Biochemist: The target is Immunity protein 50 from Actinokineospora: MEFVGIEPLGEIGQIDVVLDELGEVDLRNDGAVVGIRFLARARALSVVVDFSIRGRAVSLEFADAEVIRAEPDLPMTVDPIHGHALLVGLRAWTAPGGRRGCTVDTTMMSIDLYPTRVIATVDQGTGVSPGWPSPR

The starting design is a 66-residue minibinder: MLPPYVVYVYKGFAYLKRRPYYEGSPPGAQVFEGETPLEVLEKALREVDNPRERHLVEKYIRYFRR

Modelled complex:
């Protein structure tokens, strides 16, 4: 599993990440989960978690992944003060047999998957726009 | 010193904060403090009755239990 634009995720679970473009950020206390996207590809899904942090768009793409579990939080709840979701935590782990997986836990849903890459992009820093227009 | 972790629940939502990020909670929130995330979350789970708040507290607990 390769990490691009972000330092590798740890096995103990974390809310802090180190991004090439922004340095260390606390995705739960300083950030908001604004969306989770499942993108179809020819051989596998990519799962993208979209954050807003201090006015910046930060996306974590779990690319070309086998999704093991995706459990929506029903009924979905949002932060009654700010109107978004929150990261519960991120974790990389090792399955029996040595395969590397990730857990993405948010107040909207929990996802376990085997991605081939974890790619962080910052909307203003990569020249790669999200496939979506910015909300207006 | 003050406990390093705070959990509060408010209007069907649950928050887990590290102390430096805890700037207080809305009036009417239930607030719990503890030395570790699991300690404070388990403390909250014993006292919170709102089903949605309990669900999110349990979600945080599952994340920290391995």
């Amino acid at each position: 599993m390769e990490f691009v634009g972000i330092e590798p995720l740890g096995e103990i679970g974390q809310i802090d990440v180190v991004l090439d473009e922004l340095g260390e950020v606390d995705l739960r206390n300083d950030g908001a989960v604004v969306g989770i996207r499942f993108l179809a590809r020819a051989r596998a899904l990519s799962v993208v978690v979209d954050f807003s942090i201090r006015g910046r768009a930060v996306s974590l793409e779990f690319a070309d992944a086998e999704v093991i579990r995706a459990e929506p939080d029903l009924p979905m709840t949002v932060d009654p003060i700010h109107g978004h979701a929150l990261l519960v935590g991120l974790r990389a782990w090792t399955a029996p047999g040595g395969r590397r997986g990730c857990t993405v836990d948010t107040t909207m849903m929990s996802i376990d998957l085997y991605p081939t890459r974890v790619i962080a992009t910052v909307d203003q820093g990569t020249g790669v726009s999200p496939g979506w227009p910015s909300p207006r | 010193m003050l406990p390093p972790y705070v959990v509060y629940v408010y209007k069907g939502f649950a928050y887990l904060k590290r102390r430096p990020y805890y700037e207080g909670s809305p009036p009417g929130a239930q607030v719990f403090e503890g030395e570790t995330p699991l300690e404070v979350l388990e403390k909250a789970l014993r006292e919170v009755d709102n089903p949605r708040e309990r669900h999110l507290v349990e979600k945080y607990i599952r994340y920290f239990r391995r």

How does it sit?

Structural biologist: All structures and outcomes here are computed predictions, not measurements. The binder's second strand lays Phe13 and Tyr15 against the target loop around Asp79, while its Arg18 reaches target Asp16 and Asp26. Its second helix sets Lys59, Tyr60 and Tyr63 around target Val88. This is our first parent, the design a variant is made from and compared with.

Biochemist: Take L56I+Y63R, in that helix. Leu56 touches target Thr107, while Tyr63 covers target Gly13 and Val88 through Leu90 and hydrogen-bonds to the backbone. Which binds more strongly, variant or parent?

Structural biologist: The parent, by a wide predicted margin. The variant cannot be placed reliably. Losing the aromatic ring may be responsible, but the two changes aren't separated.

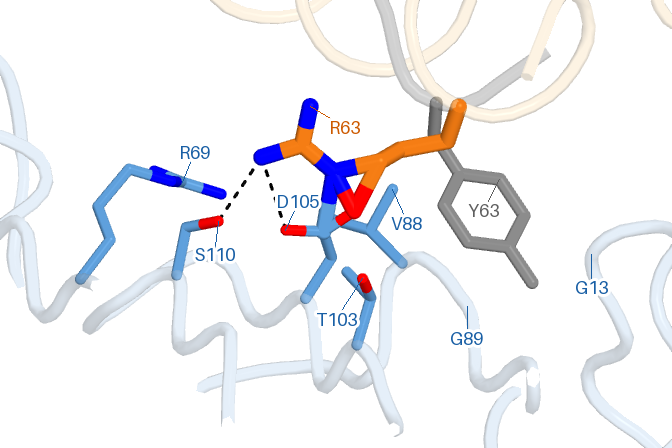
Y63R near target Gly13, Val88 and Asp105, with the old side chain gray, the new one orange and target residues blue. Only one of the repeated predictions is pictured each time, with dashes for its possible hydrogen bonds; the text goes by what most predictions agree on, which may be fewer bonds.

Biochemist: Binder Phe13 nestles among target Val78, Asp79, Pro80, Leu86 and Thr107. Does F13I bind better?

Structural biologist: No, it is predicted to be worse, with no dependable pose. A shorter, branched side chain probably cannot fill the ring's space.

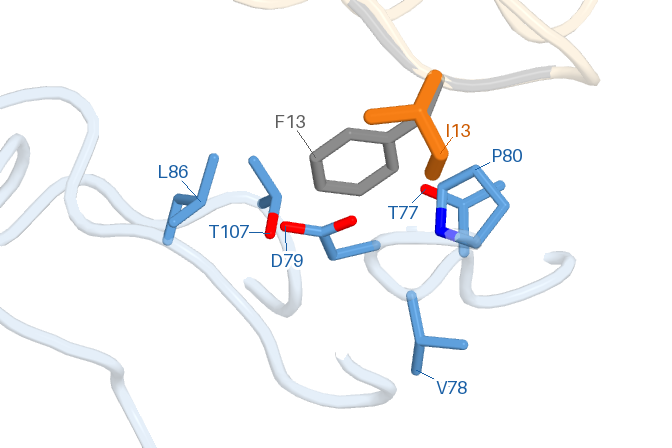
F13I laid onto the parent's pose, beside target Val78, Pro80 and Leu86.

Biochemist: Loop residue Tyr21 meets target Asp26, Asn29 and Asp30. Lys59 touches target Val88, salt-bridges to Asp105 and hydrogen-bonds to the Thr106 backbone. Is Y21K+K59Y bad news?

Structural biologist: Yes, predicted binding suffers badly, and the placement is uncertain. Tyrosine cannot keep that salt bridge, though either change could be at fault.

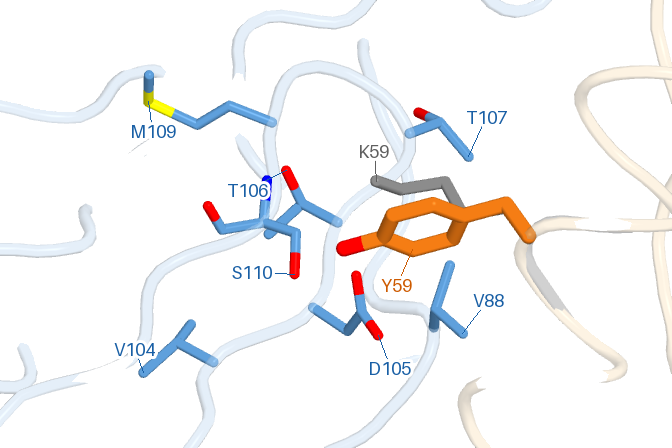
K59Y laid onto the parent's pose, beside target Val88, Asp105 and Thr106.

Biochemist: R18K+Y63W alters the arginine bridging target Asp16 and Asp26, and the tyrosine over target Gly89. How does it rank?

Structural biologist: The variant is predicted to bind more strongly and becomes the parent. Lys18 keeps the bridge to target Asp26 and adds a backbone hydrogen bond to Asn29. Trp63 gives up tyrosine's hydrogen bonds but reaches target Arg91. A broader ring may suit the surface that glycines leave open, although both changes could contribute.

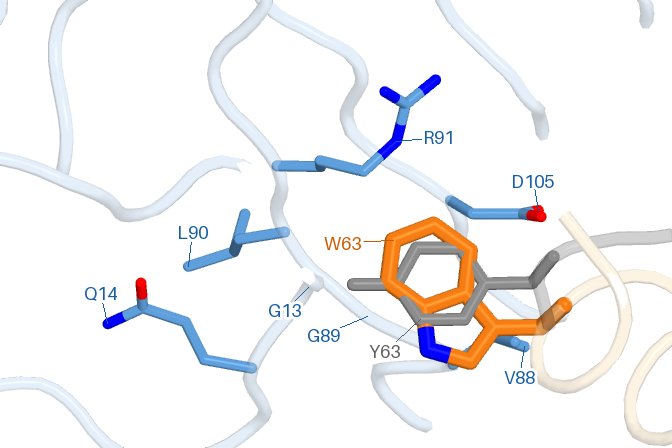
Y63W with target Gly13, Gly89 and Arg91.

Biochemist: On the helix, Tyr60 rests against target Arg28 and Val88. Does Y60E improve binding?

Structural biologist: No, the prediction is far worse, without a trustworthy pose. Glutamate might pair with arginine, but that apparently cannot replace the ring's packing.

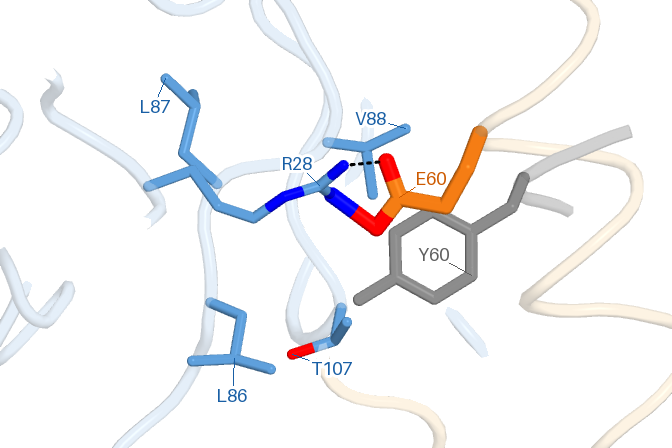
Y60E with target Arg28 and Val88.

Biochemist: In this parent, Phe13 also touches target Thr77. Does F13M hurt?

Structural biologist: Yes, modelled binding weakens. Methionine keeps most of the contacts but loses target Leu86, which binder Tyr15 picks up. A flexible chain probably fills this site less well than a flat ring.

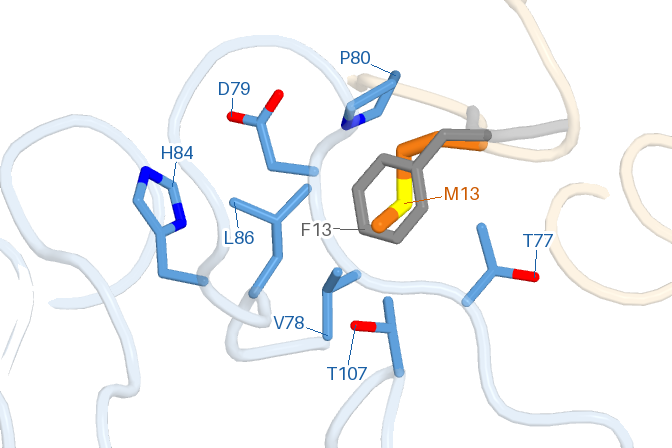
F13M with target Thr77, Pro80 and Leu86.

Biochemist: Strand residue Ala14 grazes target Leu86, and terminal Arg66 sits near the like charges of target Arg69 and Arg91. Which is stronger, A14Y+R66Y or the parent?

Structural biologist: The parent is predicted to be far stronger, and the variant's pose is unresolved. Any relief from repulsion seems outweighed, perhaps by crowding at position 14, but neither change is isolated.

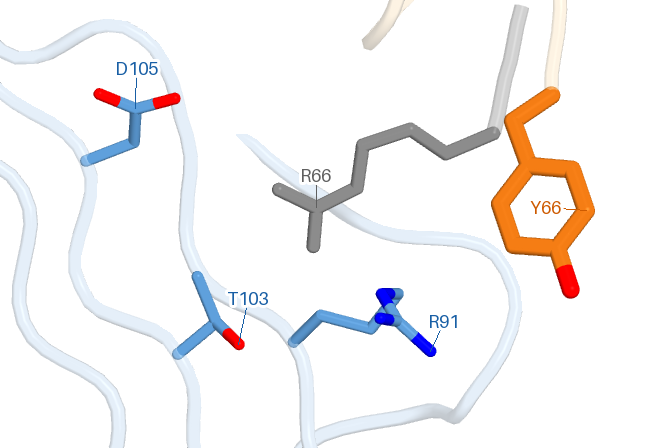
R66Y laid onto the parent's pose, beside target Arg91, Thr103 and Asp105.

Biochemist: Back to Tyr60, against target Arg28 and Val88. Is binding better with the neutral Y60N?

Structural biologist: No, it is computed to be far worse. Asparagine hardly reaches either residue, suggesting that the position needs tyrosine's broad surface.

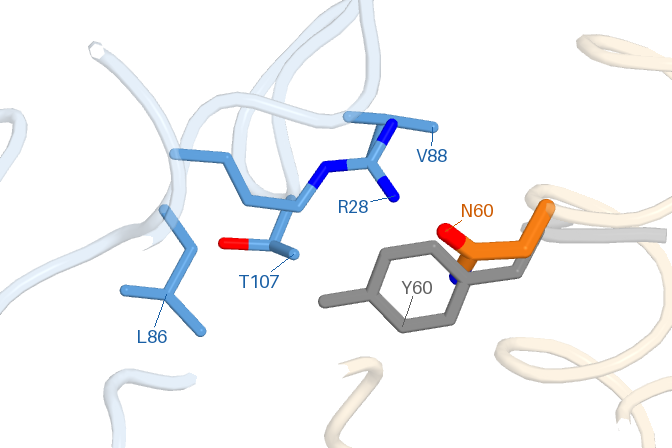
Y60N with target Arg28 and Val88.

Biochemist: Tyr21 now lies against target Asn29 and Asp30, and helix residue His55 hydrogen-bonds to target Asp73. Is Y21H+H55D a setback?

Structural biologist: Yes, expected binding drops. His21 keeps target Asn29 and hydrogen-bonds to Asp30, but Asp55 holds no lasting contact. Putting an acid near target Asp73 is a plausible cause, though the pair leaves that open.

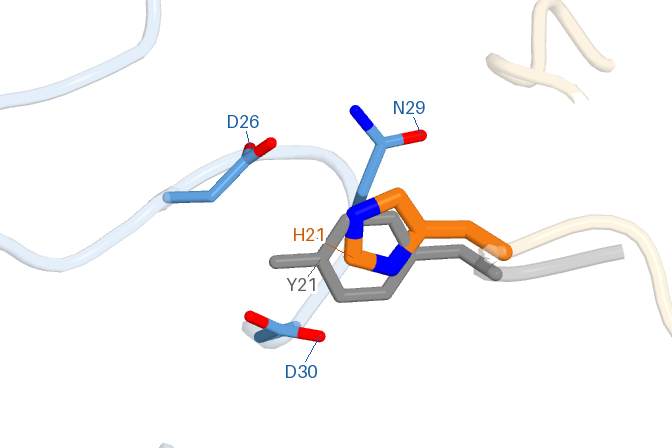
Y21H with target Asp26, Asn29 and Asp30.

Biochemist: Lys18 pairs with target Asp26 and contacts Asn29. How does K18Q compare with the parent?

Structural biologist: They look equivalent in the predictions, so the parent stays. Glutamine loses the salt bridge, keeps the backbone hydrogen bond to target Asn29 and adds another bond to it, which may compensate.

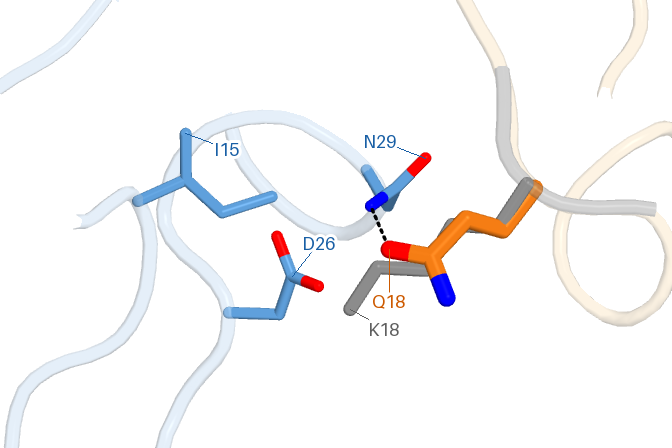
K18Q with target Ile15, Asp26 and Asn29.

Biochemist: Phe13 spans target Thr77 through Pro80, plus Leu86 and Thr107. Does F13L do better?

Structural biologist: No, predicted binding is weaker. Leucine retains only target Asp79. With isoleucine and methionine also falling short, the ring's shape seems to matter beyond hydrophobicity alone.

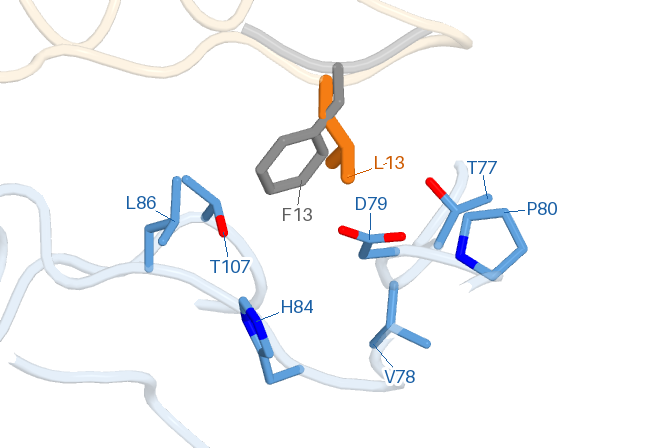
F13L with target Asp79, Pro80 and Leu86.

Biochemist: Phe64, on the second helix, only brushes target Arg28. Is F64A bad news?

Structural biologist: No, good news: predicted binding rises greatly, and this becomes the parent. Ala64 makes no persistent target contact, but Trp63 gains target Thr103 and a hydrogen bond to Asp105, while Tyr15 gains target Leu86. Removing bulk may let the neighbors settle more closely.

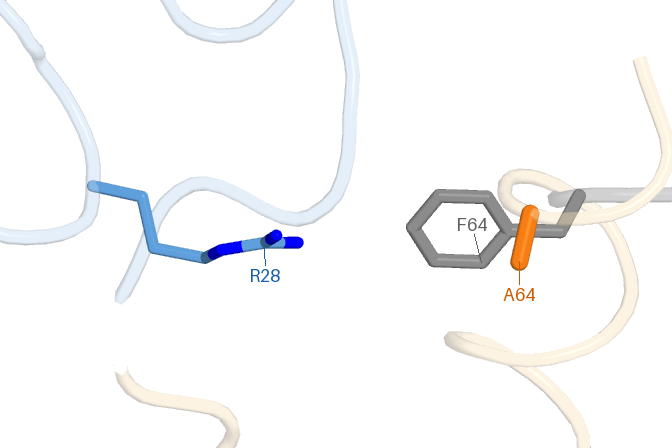
F64A with target Arg28.

Biochemist: Tyr60 still leans on target Arg28 and Val88. Rank Y60R against the new parent.

Structural biologist: The parent binds far more strongly in the model. Arg60 touches target Val88 but brings positive charge close to Arg28. Repulsion may add to the cost, though the missing ring is what all the replacements here share.

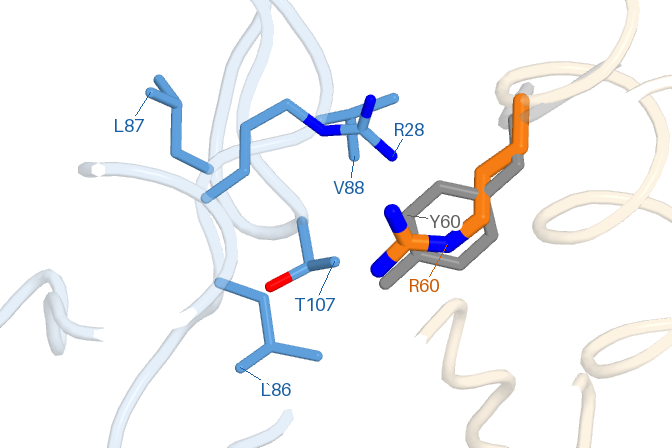
Y60R with target Arg28 and Val88.

Biochemist: Pro27 is in a binder loop with no stable target contact. Does P27E help?

Structural biologist: No, computed binding is about the same, and the parent stays. Glutamate doesn't engage the target either, which probably explains it.

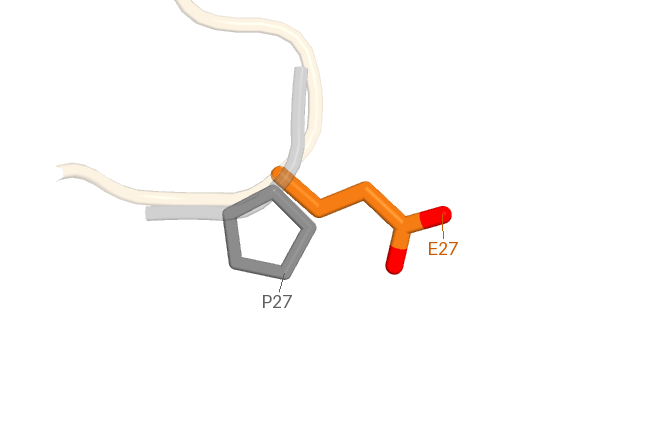
P27E, with no target residue close enough to draw.

Biochemist: Helix residue Arg52 touches target Pro75, and Arg66 now lies against target Ile12 and Arg91. Does R52P+R66W do harm?

Structural biologist: Yes, predicted binding falls. Pro52 keeps target Pro75, but Trp66 holds only Arg91, and binder Tyr15 loses target Ile81 and Leu86. The binder may shift slightly, through either change.

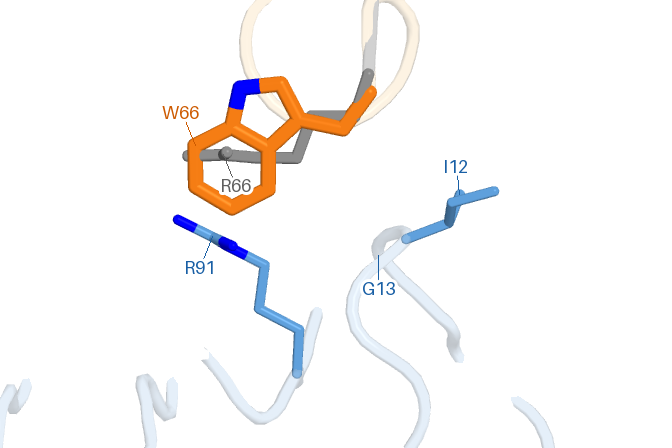
R66W with target Ile12, Gly13 and Arg91.

Biochemist: Trp63 covers target Gly13, Val88 through Arg91, Thr103 and Asp105. Which is stronger, the reversion W63Y or the parent?

Structural biologist: The parent, by prediction. Tyrosine loses target Gly13, Leu90 and Thr103, and the hydrogen bond to Asp105, although binder Arg62 gains a salt bridge there. This isolates position 63 and suggests that the larger ring's coverage matters.

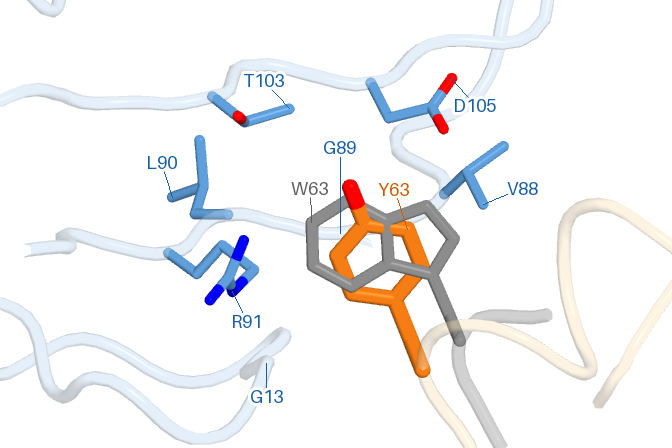
W63Y with target Gly13, Leu90, Thr103 and Asp105.

Biochemist: Lys59 now bridges target Asp73 and Asp105, besides contacting Val88 and the Thr106 backbone. Does K59V bind better?

Structural biologist: No, it is predicted to be far worse, with no reliable placement. Valine, like tyrosine earlier, lacks the positive tip that this acidic spot appears to need.

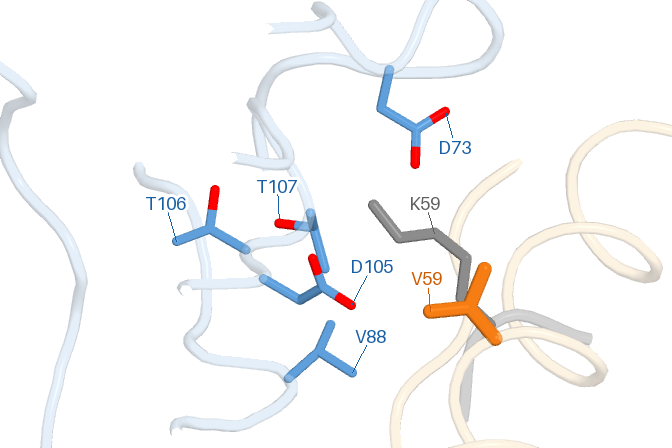
K59V with target Asp73, Asp105 and Thr106.

Biochemist: Which design is best overall?

Structural biologist: The one carrying R18K+Y63W+F64A, predicted to bind far better than the start, with a confidently modelled interface: MLPPYVVYVYKGFAYLKKRPYYEGSPPGAQVFEGETPLEVLEKALREVDNPRERHLVEKYIRWARR

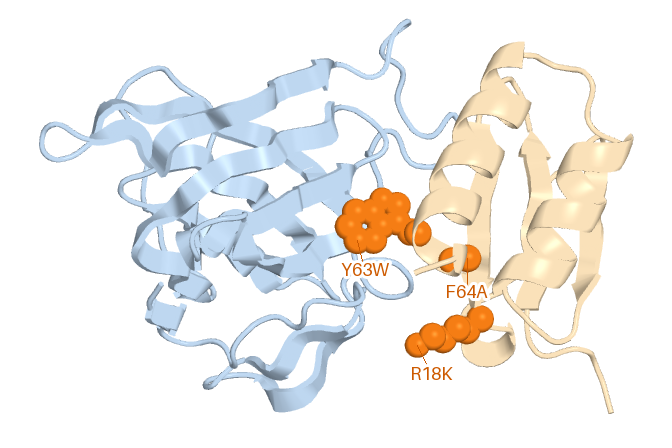
The final complex, with the target pale blue, the binder pale orange and the side chains changed by R18K+Y63W+F64A as orange spheres.

Biochemist: So what does this target want from a binder?

Structural biologist: The predictions favor aromatic packing around a well-placed positive charge. They prefer Phe13 against the target's Val78 to Pro80 loop and Leu86, Tyr60 against target Arg28 and Val88, and Trp63 across the target strand around Gly89. Lys59 supplies the long, positive side chain between target Asp73 and Asp105. Alanine is strongly favored over phenylalanine at binder position 64, while position 18 accepts lysine or glutamine, and position 27 tolerates glutamate.

They disfavor aliphatic replacements at 13, trading the ring at 60 for a charged or small polar group, and removing the lysine at 59. An acid at 55, bulk at 14, arginine at 63 and aromatics at 66 also look risky, though that evidence comes only from paired changes.